The target was a RusA family crossover junction endodeoxyribonuclease from Rothia.

Target sequence: MQEVSFFVPGVPVPQGSKNAGVRNGRAFMYEANKKHKPWRKKIQDAAEQYRGAFAGETPVHIEETYVFERPPSVKPSKRPHMCVKPDLDKLERSTGDSVSAAKVWQDDSRVVSRFSQKLYEDETHLPLGAHITIREVTE

Starting nanobody binder, numbered sequentially along the chain: QVQLQESGGGLVQAGGSLRLSCAASGNLAAYPQVGWYRQAPGKEREFVAGIFGGTTTFADSVKGRFTISRDNAKNTVYLQMNSLKPEDTAVYYCAAVRIRLAETYWGQGTQVTVSS

The predicted pose of the binder on its target:
């Protein structure tokens, strides 16, 4: 059974929030400064170390844990769970597209099961970003 | 469940080096998320360094001075601390994370004291 894991630091961004250009304060996918990367590119770059890991018709399971900073105004006693945007399913789409672009699997159809969660960092002691595990499904 | 025991702490002069070990009971390979945290007197526990699957991550305050490794065959995680500063003085904790369950297993801690 093959399994790979990696971590992508940063603020996870949902699918569809970076497709519009921004200039003069509006969202813009192609910012003039090359130092800024879209979140999807960060996932793709981190996943490229596993290019070809799940070749052909290999069925896979993916686990995605997104860790966010808790704003100081959001108290753990009042709101222990991250019940705010971004939507988890849109984060899943962004990750799936990025892993496919990295050629870690042949295409998204190989994903036969998935587990995803959003956490504030104080719930788990994990660094901020996306913690991704992909493994071959064997029956 | 994994049980963790740190060792290798002690008193060291500023600029010195120290190597911490974290021995695990059970199968450490089942925990791709392992790391080191520290807590100085009067402060909250803070992240120091971690191995998260194929990625190694460091807090900015220790980047370039500390390295982390694991040896799954020996069920051990190591923290190599170089160029130690008095502000590195803390109790250092080993942790293993069951990320799917959002559960963290802590060691007992080992004291590191850096004298000026």
């Amino acid at each position: 059974m093959q399994e790979v894991s990696f971590f992508v630091p940063g603020v996870p961004v949902p699918q569809g929030s970076k497709n519009a250009g921004v200039r003069n304060g509006r969202a813009f996918m192609y910012e003039a400064n090359k130092k800024h990367k879209p979140w999807r590119k960060k996932i793709q770059d981190a996943a490229e170390q596993y290019r070809g890991a799940f070749a052909g018709e290999t069925p896979v399971h993916i686990e995605e844990t997104y860790v966010f900073e808790r704003p100081p105004s959001v108290k753990p006693s009042k709101r222990p769970h991250m019940c705010v945007k971004p939507d988890l399913d849109k984060l899943e789409r962004s990750t799936g597209d990025s892993v496919s672009a990295a050629k870690v699997w042949q295409d998204d159809s190989r994903v036969v099961s998935r587990f995803s969660q959003k956490l504030y960092e104080d719930e788990t002691h994990l660094p901020l970003g996306a913690h991704i595990t992909i493994r071959e499904v064997t029956e | 469940q994994v049980q963790l025991q740190e060792s290798g702490g002690g008193l060291v002069q500023a600029g010195g080096s120290l190597r911490l070990s974290c021995a695990a009971s059970g199968n450490l390979a089942a925990y791709p998320q392992v790391g080191w945290y520290r807590q100085a007197p009067g402060k909250e526990r803070e992240f120091v360094a971690g191995i998260f699957g194929g990625t190694t991550t460091f807090a900015d305050s220790v980047k370039g001075r500390f390295t982390i490794s694991r040896d799954n065959a020996k069920n051990t995680v190591y923290l190599q601390m170089n160029s130690l500063k008095p502000e590195d003085t803390a109790v250092y904790y080993c942790a293993a994370v069951r990320i799917r369950l959002a559960e963290t297993y802590w060691g007992q801690g080992t004291q590191v004291t850096v004298s000026s």

All structures and binding outcomes below were computed, and none has been checked by experiment.

## Round 1: Position 54

The first replacement was Gly54Asp, in the binder's CDR2. Predicted affinity for the target was about maintained.

Gly54 had made a backbone-to-backbone hydrogen bond with the target's Ser5, which lies in a strand. Aspartate preserved that bond, and also hydrogen-bonded to the target's Tyr50 and rested against it. Elsewhere the binder gained some contacts and lost others, including Ile99's contact with the target's His131. These shifts may have offset the new bond. The starting design remained the template, the best design so far, on which the next round was built.

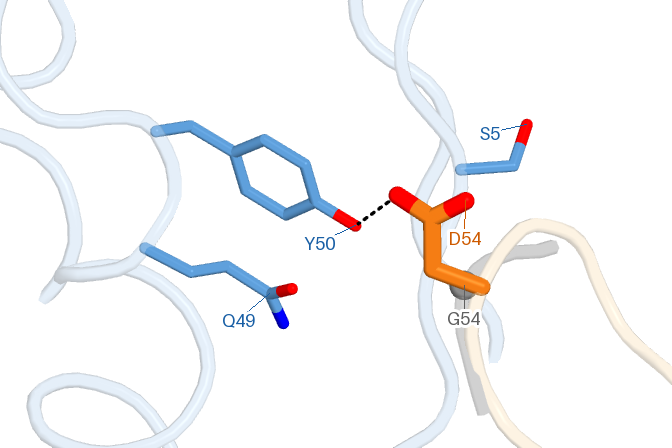
Gly54Asp is shown near the target's Ser5, Gln49 and Tyr50, with the old side chain gray, the new one orange and target residues blue. The close-ups each come from a single predicted structure, whose polar contacts are dashed; a bond that most other predictions lack is treated as absent in the text.

## Round 2: Positions 52, 54 and 57

Phe52Leu, Gly54Lys and Thr57Gln, all in CDR2, together seemed to hurt predicted binding severely.

In the template, Phe52 lay against the target's Phe7 and Pro127, Thr57 also touched Phe7, and Gly54 bonded to Ser5. The variant could not be placed reliably on the target. Losing an aromatic ring while adding long polar side chains may have spoiled the fit around Phe7, but no single replacement could be blamed. The template was kept.

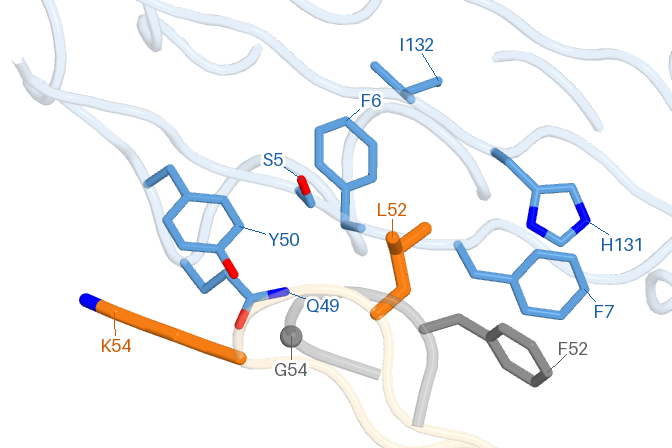
Phe52Leu and Gly54Lys are shown with target residues including Ser5, Phe7 and Tyr50.

## Round 3: Positions 30, 32 and 99

With Ala30Ile and Pro32Lys in CDR1 and Ile99Leu in CDR3, the binder's modeled hold on the target was stronger.

Position 30 had no consistent contact before or after. Pro32 had none either, but Lys32 reached the target's Glu3 and formed a salt bridge. Leu99 kept isoleucine's backbone hydrogen bond to the target's Gln117 and its packing against Thr65 and Leu126, though His131 dropped from its contacts. The binder's Gln33 now touched Leu126, and its Phe52 traded Pro127 for Ser5 and Phe6.

The new charge pair was a plausible source of the gain, although the replacements were never tested separately. All three were carried forward in the new template.

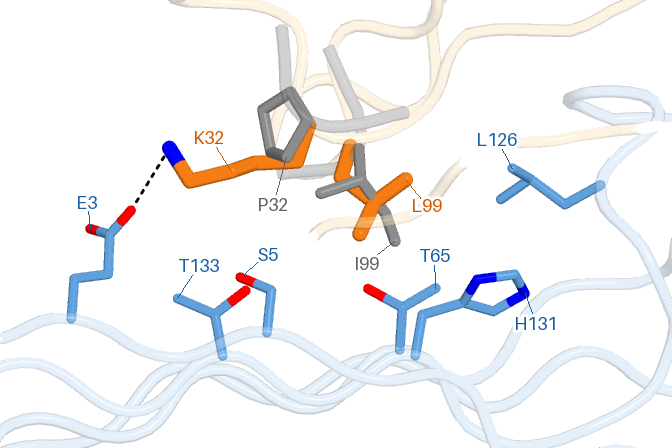
Ile99Leu and Pro32Lys are shown with target residues including Glu3, Thr65 and Leu126.

## Round 4: Position 54

Gly54Met amounted to a setback in predicted binding.

Methionine only grazed the target's Ser5 and Tyr50, and the backbone hydrogen bond to Ser5 disappeared. Its long, nonpolar side chain may have nudged CDR2 away from the strand while offering little in return. The template retained Gly54.

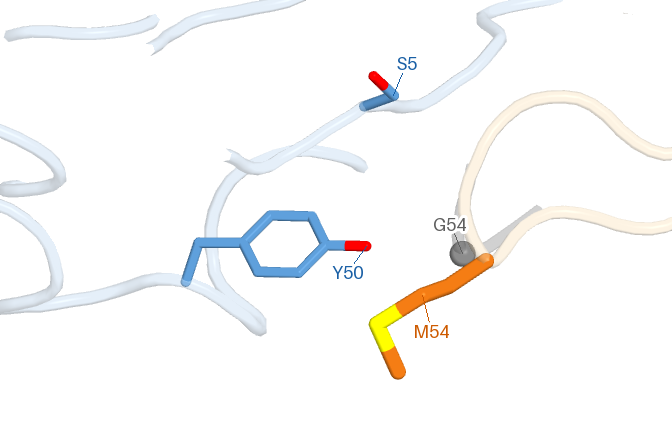
Gly54Met is shown beside the target's Ser5 and Tyr50.

## Round 5: Positions 32, 52 and 104

For Lys32Thr, Phe52Pro and Thr104Asn together, predicted affinity declined steeply from that of the template.

Each original residue had a role. Lys32 paired with the target's Glu3, Phe52 covered its Ser5, Phe6, Phe7, His131 and Ile132, and Thr104 in CDR3 hydrogen-bonded to the backbone of its Thr124. No dependable complex emerged for the variant. Threonine cannot form a salt bridge and proline cannot cover the area of a phenyl ring, so several losses may have combined. None of these replacements was kept.

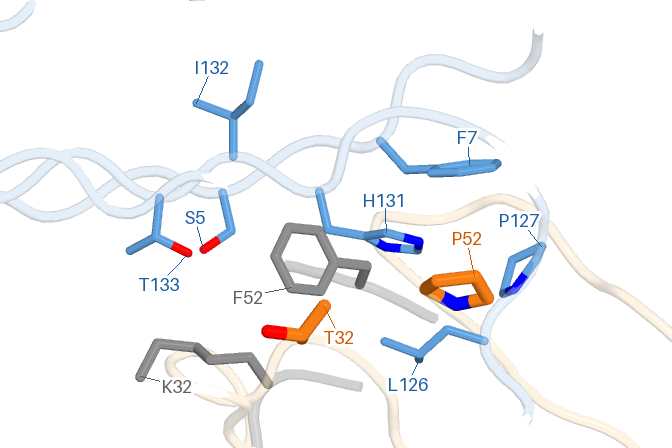
Phe52Pro and Lys32Thr are shown with target residues including Ser5, Phe7 and His131.

## Round 6: Positions 52, 54 and 55

Next came Phe52Glu, Gly54Pro and Thr55Pro. Predicted affinity worsened greatly.

The template's Thr55 had leaned on the target's Phe6 and Phe7 and hydrogen-bonded to the Phe7 backbone, next to the contacts made by Phe52 and Gly54. The variant's position on the target was too uncertain to read new contacts. Glutamate brought a charge to a largely nonpolar patch, while proline restricts the backbone and lacks an amide hydrogen to donate. Any of these could have upset CDR2, and the template stayed as it was.

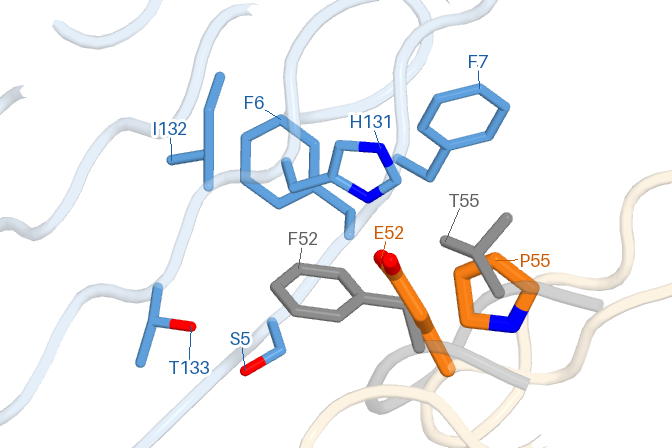
Phe52Glu and Thr55Pro are shown with target residues including Ser5, Phe6 and Phe7.

## Round 7: Position 54

Gly54Asp, now made on the round 3 template, seemed to help predicted binding.

As in round 1, aspartate kept the backbone bond to the target's Ser5 and added a hydrogen bond to Tyr50. The binder's Lys32 also gained contact with the target's Thr133, and this time nothing was lost elsewhere. A short polar side chain apparently suited this spot better than methionine had. The contacts did not fully explain the difference from round 1, but the comparison showed that a replacement's effect can depend on the surrounding sequence. Asp54 joined the template.

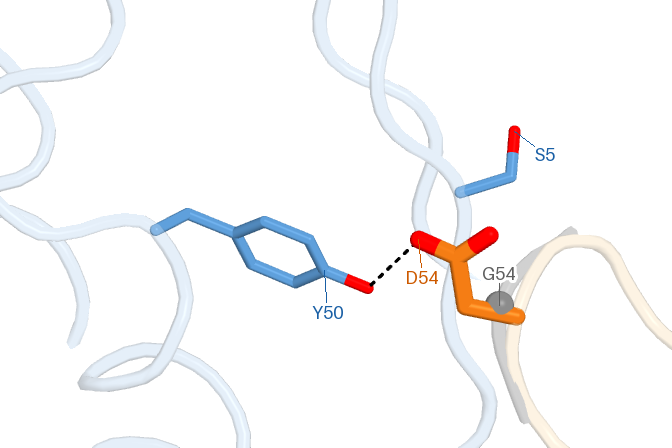
Gly54Asp is shown beside the target's Ser5 and Tyr50.

## Round 8: Position 97

In the Val97Met variant, the binder's computed grip on the target was weaker.

Both side chains at this CDR3 position packed against the target's Leu126, so the contacts did not account for the decline. Possibly the more flexible methionine cost more to hold still than compact valine, without reaching a new partner. Val97 was retained.

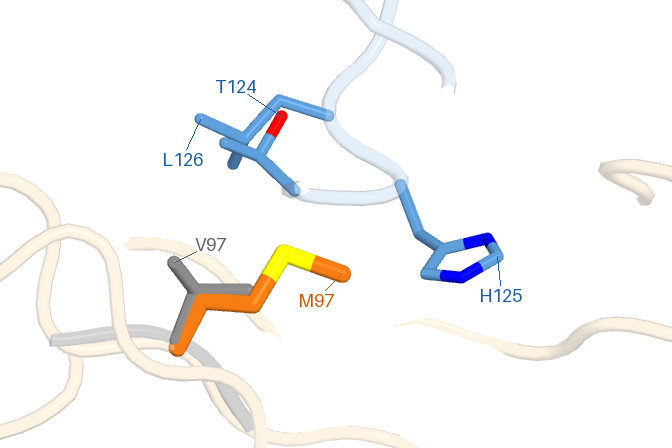
Val97Met is shown near the target's Thr124, His125 and Leu126.

## Round 9: Positions 52, 55 and 100

Phe52Trp, Thr55Trp and Arg100Phe added up to a major setback in the prediction.

Arg100, in CDR3, had formed a salt bridge with the target's Glu63 and lain against Phe115, although it also sat near the like-charged Arg135. The variant had no trustworthy bound arrangement. Phenylalanine removed the charge needed for that bridge, and the two tryptophans may have crowded the surface around the target's Phe7, where Phe52 and Thr55 had fitted. Their separate effects were unknown, and all three were discarded.

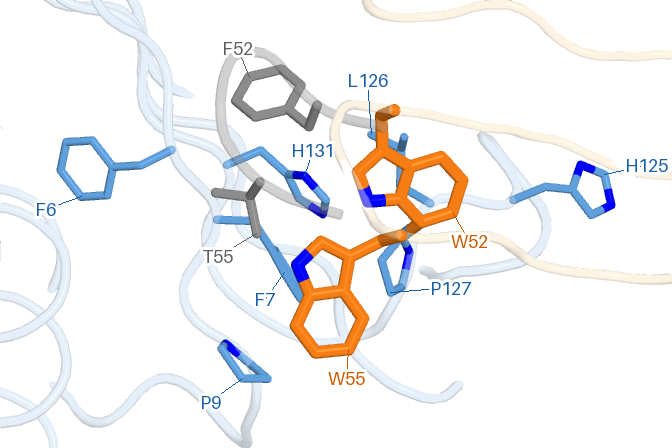
Phe52Trp and Thr55Trp are shown with target residues including Phe6, Phe7 and His131.

## Round 10: Position 99

With Leu99Asp, expected affinity fell far below the template's.

Leucine had packed against the target's Thr65 and Leu126 and made a backbone hydrogen bond to Gln117. Aspartate held no lasting contact. CDR3 appeared to shift: the binder's Arg100 took over the bond to Gln117 and Leu101 took over the packing, while Ala102 lost the target's Leu119. Burying a carboxylate against nonpolar groups is costly, which may explain why neighbors occupied the site instead. Leu99 stayed in the template.

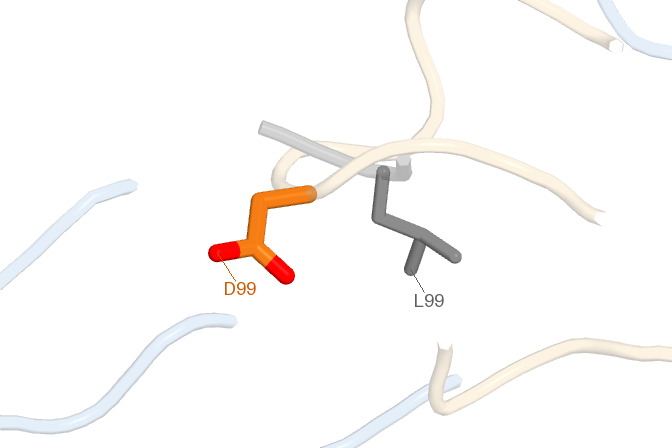
Leu99Asp is shown with the old binder laid onto the new pose, and no target residue is close enough to be drawn.

## Round 11: Position 55

The next replacement was Thr55Ile. Modeled affinity worsened sharply.

Threonine had both touched the target's Phe7 and hydrogen-bonded to its backbone. With isoleucine, no convincing binding position was found. Both residues branch at the beta carbon, but isoleucine is larger and has no hydroxyl. Because this replacement came alone, it showed that position 55 was sensitive, probably through the lost hydrogen bond, the added bulk or both. Thr55 was kept.

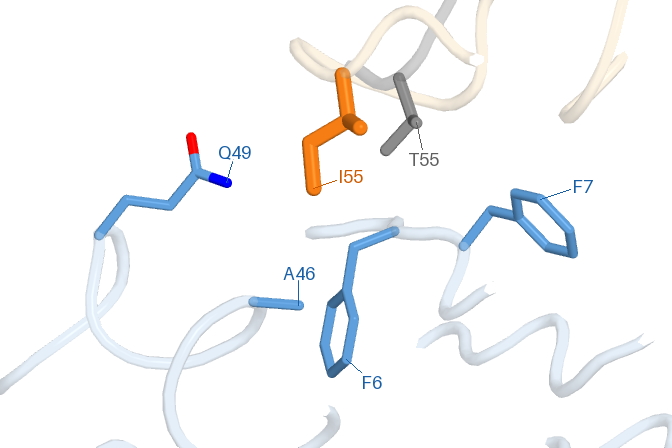
Thr55Ile is shown near the target's Phe6, Phe7, Ala46 and Gln49.

## Round 12: Position 33

Gln33Phe, in CDR1, seemed to help predicted binding a great deal.

Glutamine had touched only the target's Leu126, whereas phenylalanine lay against both Leu126 and Pro127. These loop residues offer a nonpolar surface, which a flat aromatic ring probably covered better than a polar amide could. The gain came even though the binder's Lys32 lost Thr133 and its Leu99 lost Thr65 and Leu126. Phe33 was carried into the template.

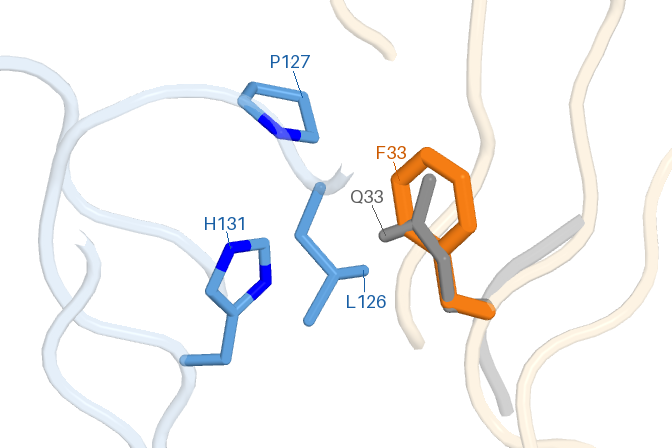
Gln33Phe is shown beside the target's Leu126, Pro127 and His131.

## Round 13: Position 99

In the Leu99Trp variant, the predicted hold on the target was much weaker.

In the current template, Leu99 touched the target's His131 and kept its backbone bond to Gln117. Tryptophan gave up both, instead packing against the target's Glu63 and hydrogen-bonding to it. The binder's Ala102 again lost Leu119. The large ring system probably could not sit where leucine had, and its new contacts did not compensate. The template was unchanged.

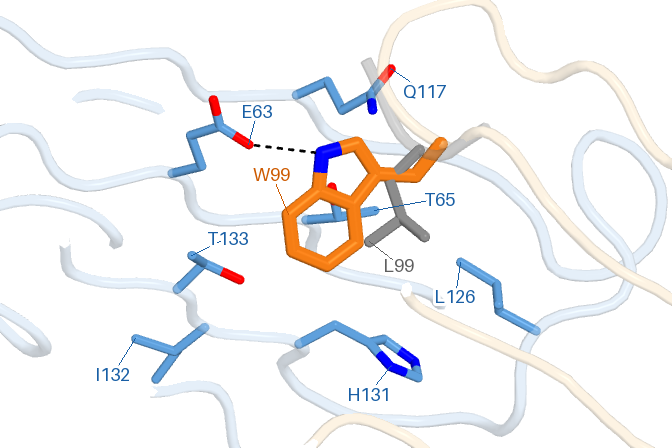
Leu99Trp is shown with target residues including Glu63, Gln117 and His131.

## Round 14: Position 33

Phe33Val proved a large setback for computed binding.

Valine still reached the target's Leu126 but no longer Pro127, and the binder's Leu99 exchanged His131 for Thr65. Glutamine and valine had now both touched only Leu126, and both had fared much worse than phenylalanine. This suggested that being nonpolar was not enough, and that the side chain also needed the breadth to cover Pro127. Phe33 remained.

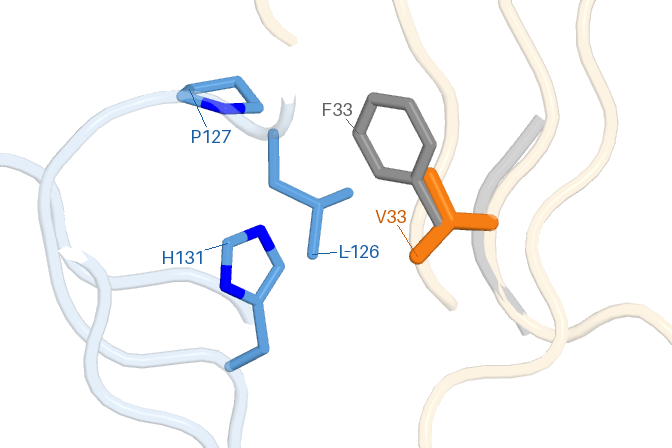
Phe33Val is shown beside the target's Leu126, Pro127 and His131.

## Round 15: Position 99

Leu99Gly brought a steep decline from the template's predicted affinity.

Glycine kept neither the His131 contact nor the bond to the target's Gln117. As with aspartate, the binder's Arg100 bonded to Gln117 instead and Leu101 moved onto Thr65, here also making a backbone hydrogen bond to Thr124. Meanwhile Val97 lost the target's Leu126 and Ala102 lost Leu119. Taken with the aspartate and tryptophan results, this suggested that a medium-sized nonpolar side chain at position 99 held CDR3 in register. Leucine was again retained.

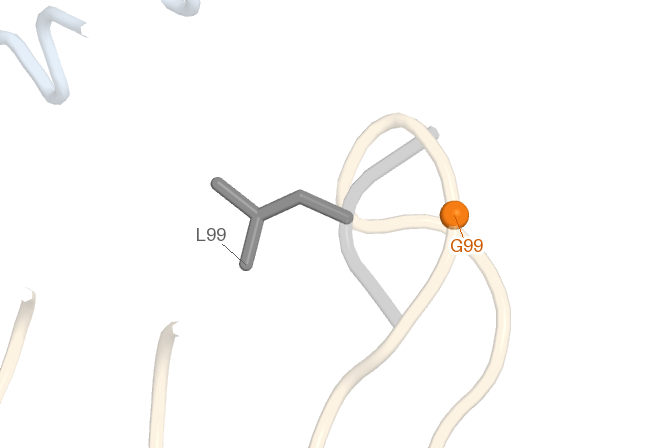
Leu99Gly is shown with the old binder laid onto the new pose, and no target residue is near enough to appear.

## Round 16: Position 104

Thr104Lys was then tried. Predicted affinity worsened considerably.

Threonine had hydrogen-bonded to the backbone of the target's Thr124. Lysine bonded to the backbone of Glu123 instead, with no salt bridge, and lay along Glu123, Thr124 and His125. The binder's Ala95 and Val97 gained contact with His125, Leu99 swapped His131 for Leu126, and Ala102 lost Leu119. The longer side chain may have displaced CDR3, and the extra contacts did not translate into a better prediction. Thr104 was kept.

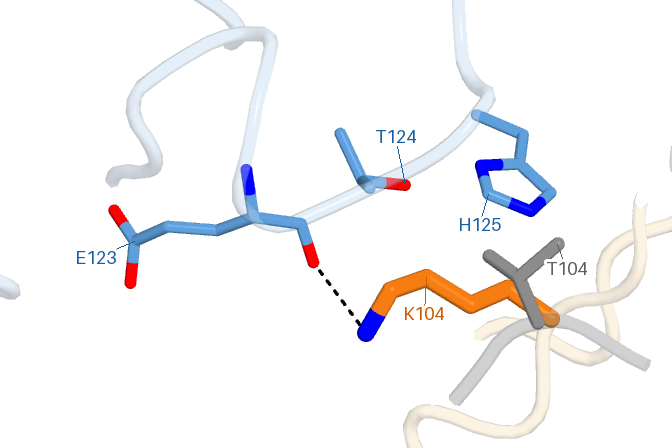
Thr104Lys is shown beside the target's Glu123, Thr124 and His125.

## The resulting design

The round 12 design was the best overall. It carried Ala30Ile, Pro32Lys, Gln33Phe, Gly54Asp and Ile99Leu, had a confidently modeled interface, and was predicted to bind far better than the starting nanobody.

Final sequence: QVQLQESGGGLVQAGGSLRLSCAASGNLAIYKFVGWYRQAPGKEREFVAGIFGDTTTFADSVKGRFTISRDNAKNTVYLQMNSLKPEDTAVYYCAAVRLRLAETYWGQGTQVTVSS

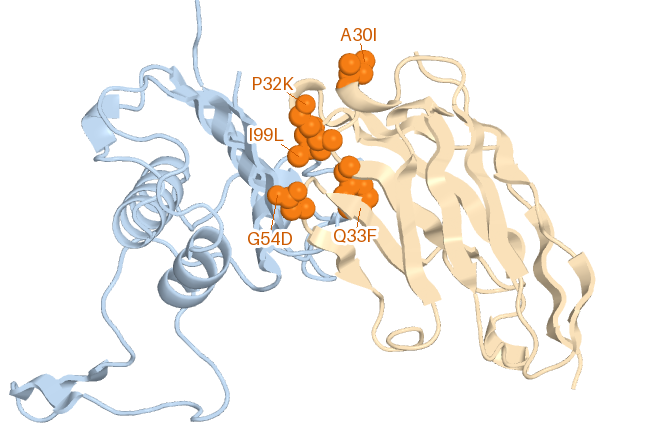
The whole final complex is shown with the target pale blue, the binder pale orange and the side chains that differ from the start as orange spheres.

## What the target wants from a binder

Along the target's strand from Glu3 to Phe7, the predictions favored a mixture of packing and short polar side chains. The binder's Phe52 covered Ser5 through Phe7 as well as His131 and Ile132, Thr55 bonded to the Phe7 backbone, and Asp54 linked Ser5 and Tyr50. Lys32 supplied a positive partner for Glu3. The case for Phe52 and Lys32 rested on contacts and combined replacements, as neither was varied alone.

At the target's loop from His125 to Pro127, the predictions favored a broad aromatic ring at binder position 33 and compact valine at 97. The framework contributed too, with Tyr37 and Trp106 on His125 and Phe47 on Pro127. In the rest of CDR3, they favored a medium aliphatic residue at 99, near the target's Gln117 and His131, and small, polar threonine at 104 for the Thr124 backbone. Arg100, also never varied alone, paired with Glu63.

The predictions argued against shrinking position 33, placing methionine at 54 or 97, exchanging Thr55 for a larger nonpolar residue, or putting lysine at 104. They also disfavored an acidic, very bulky or absent side chain at 99, and every combined replacement that removed Phe52.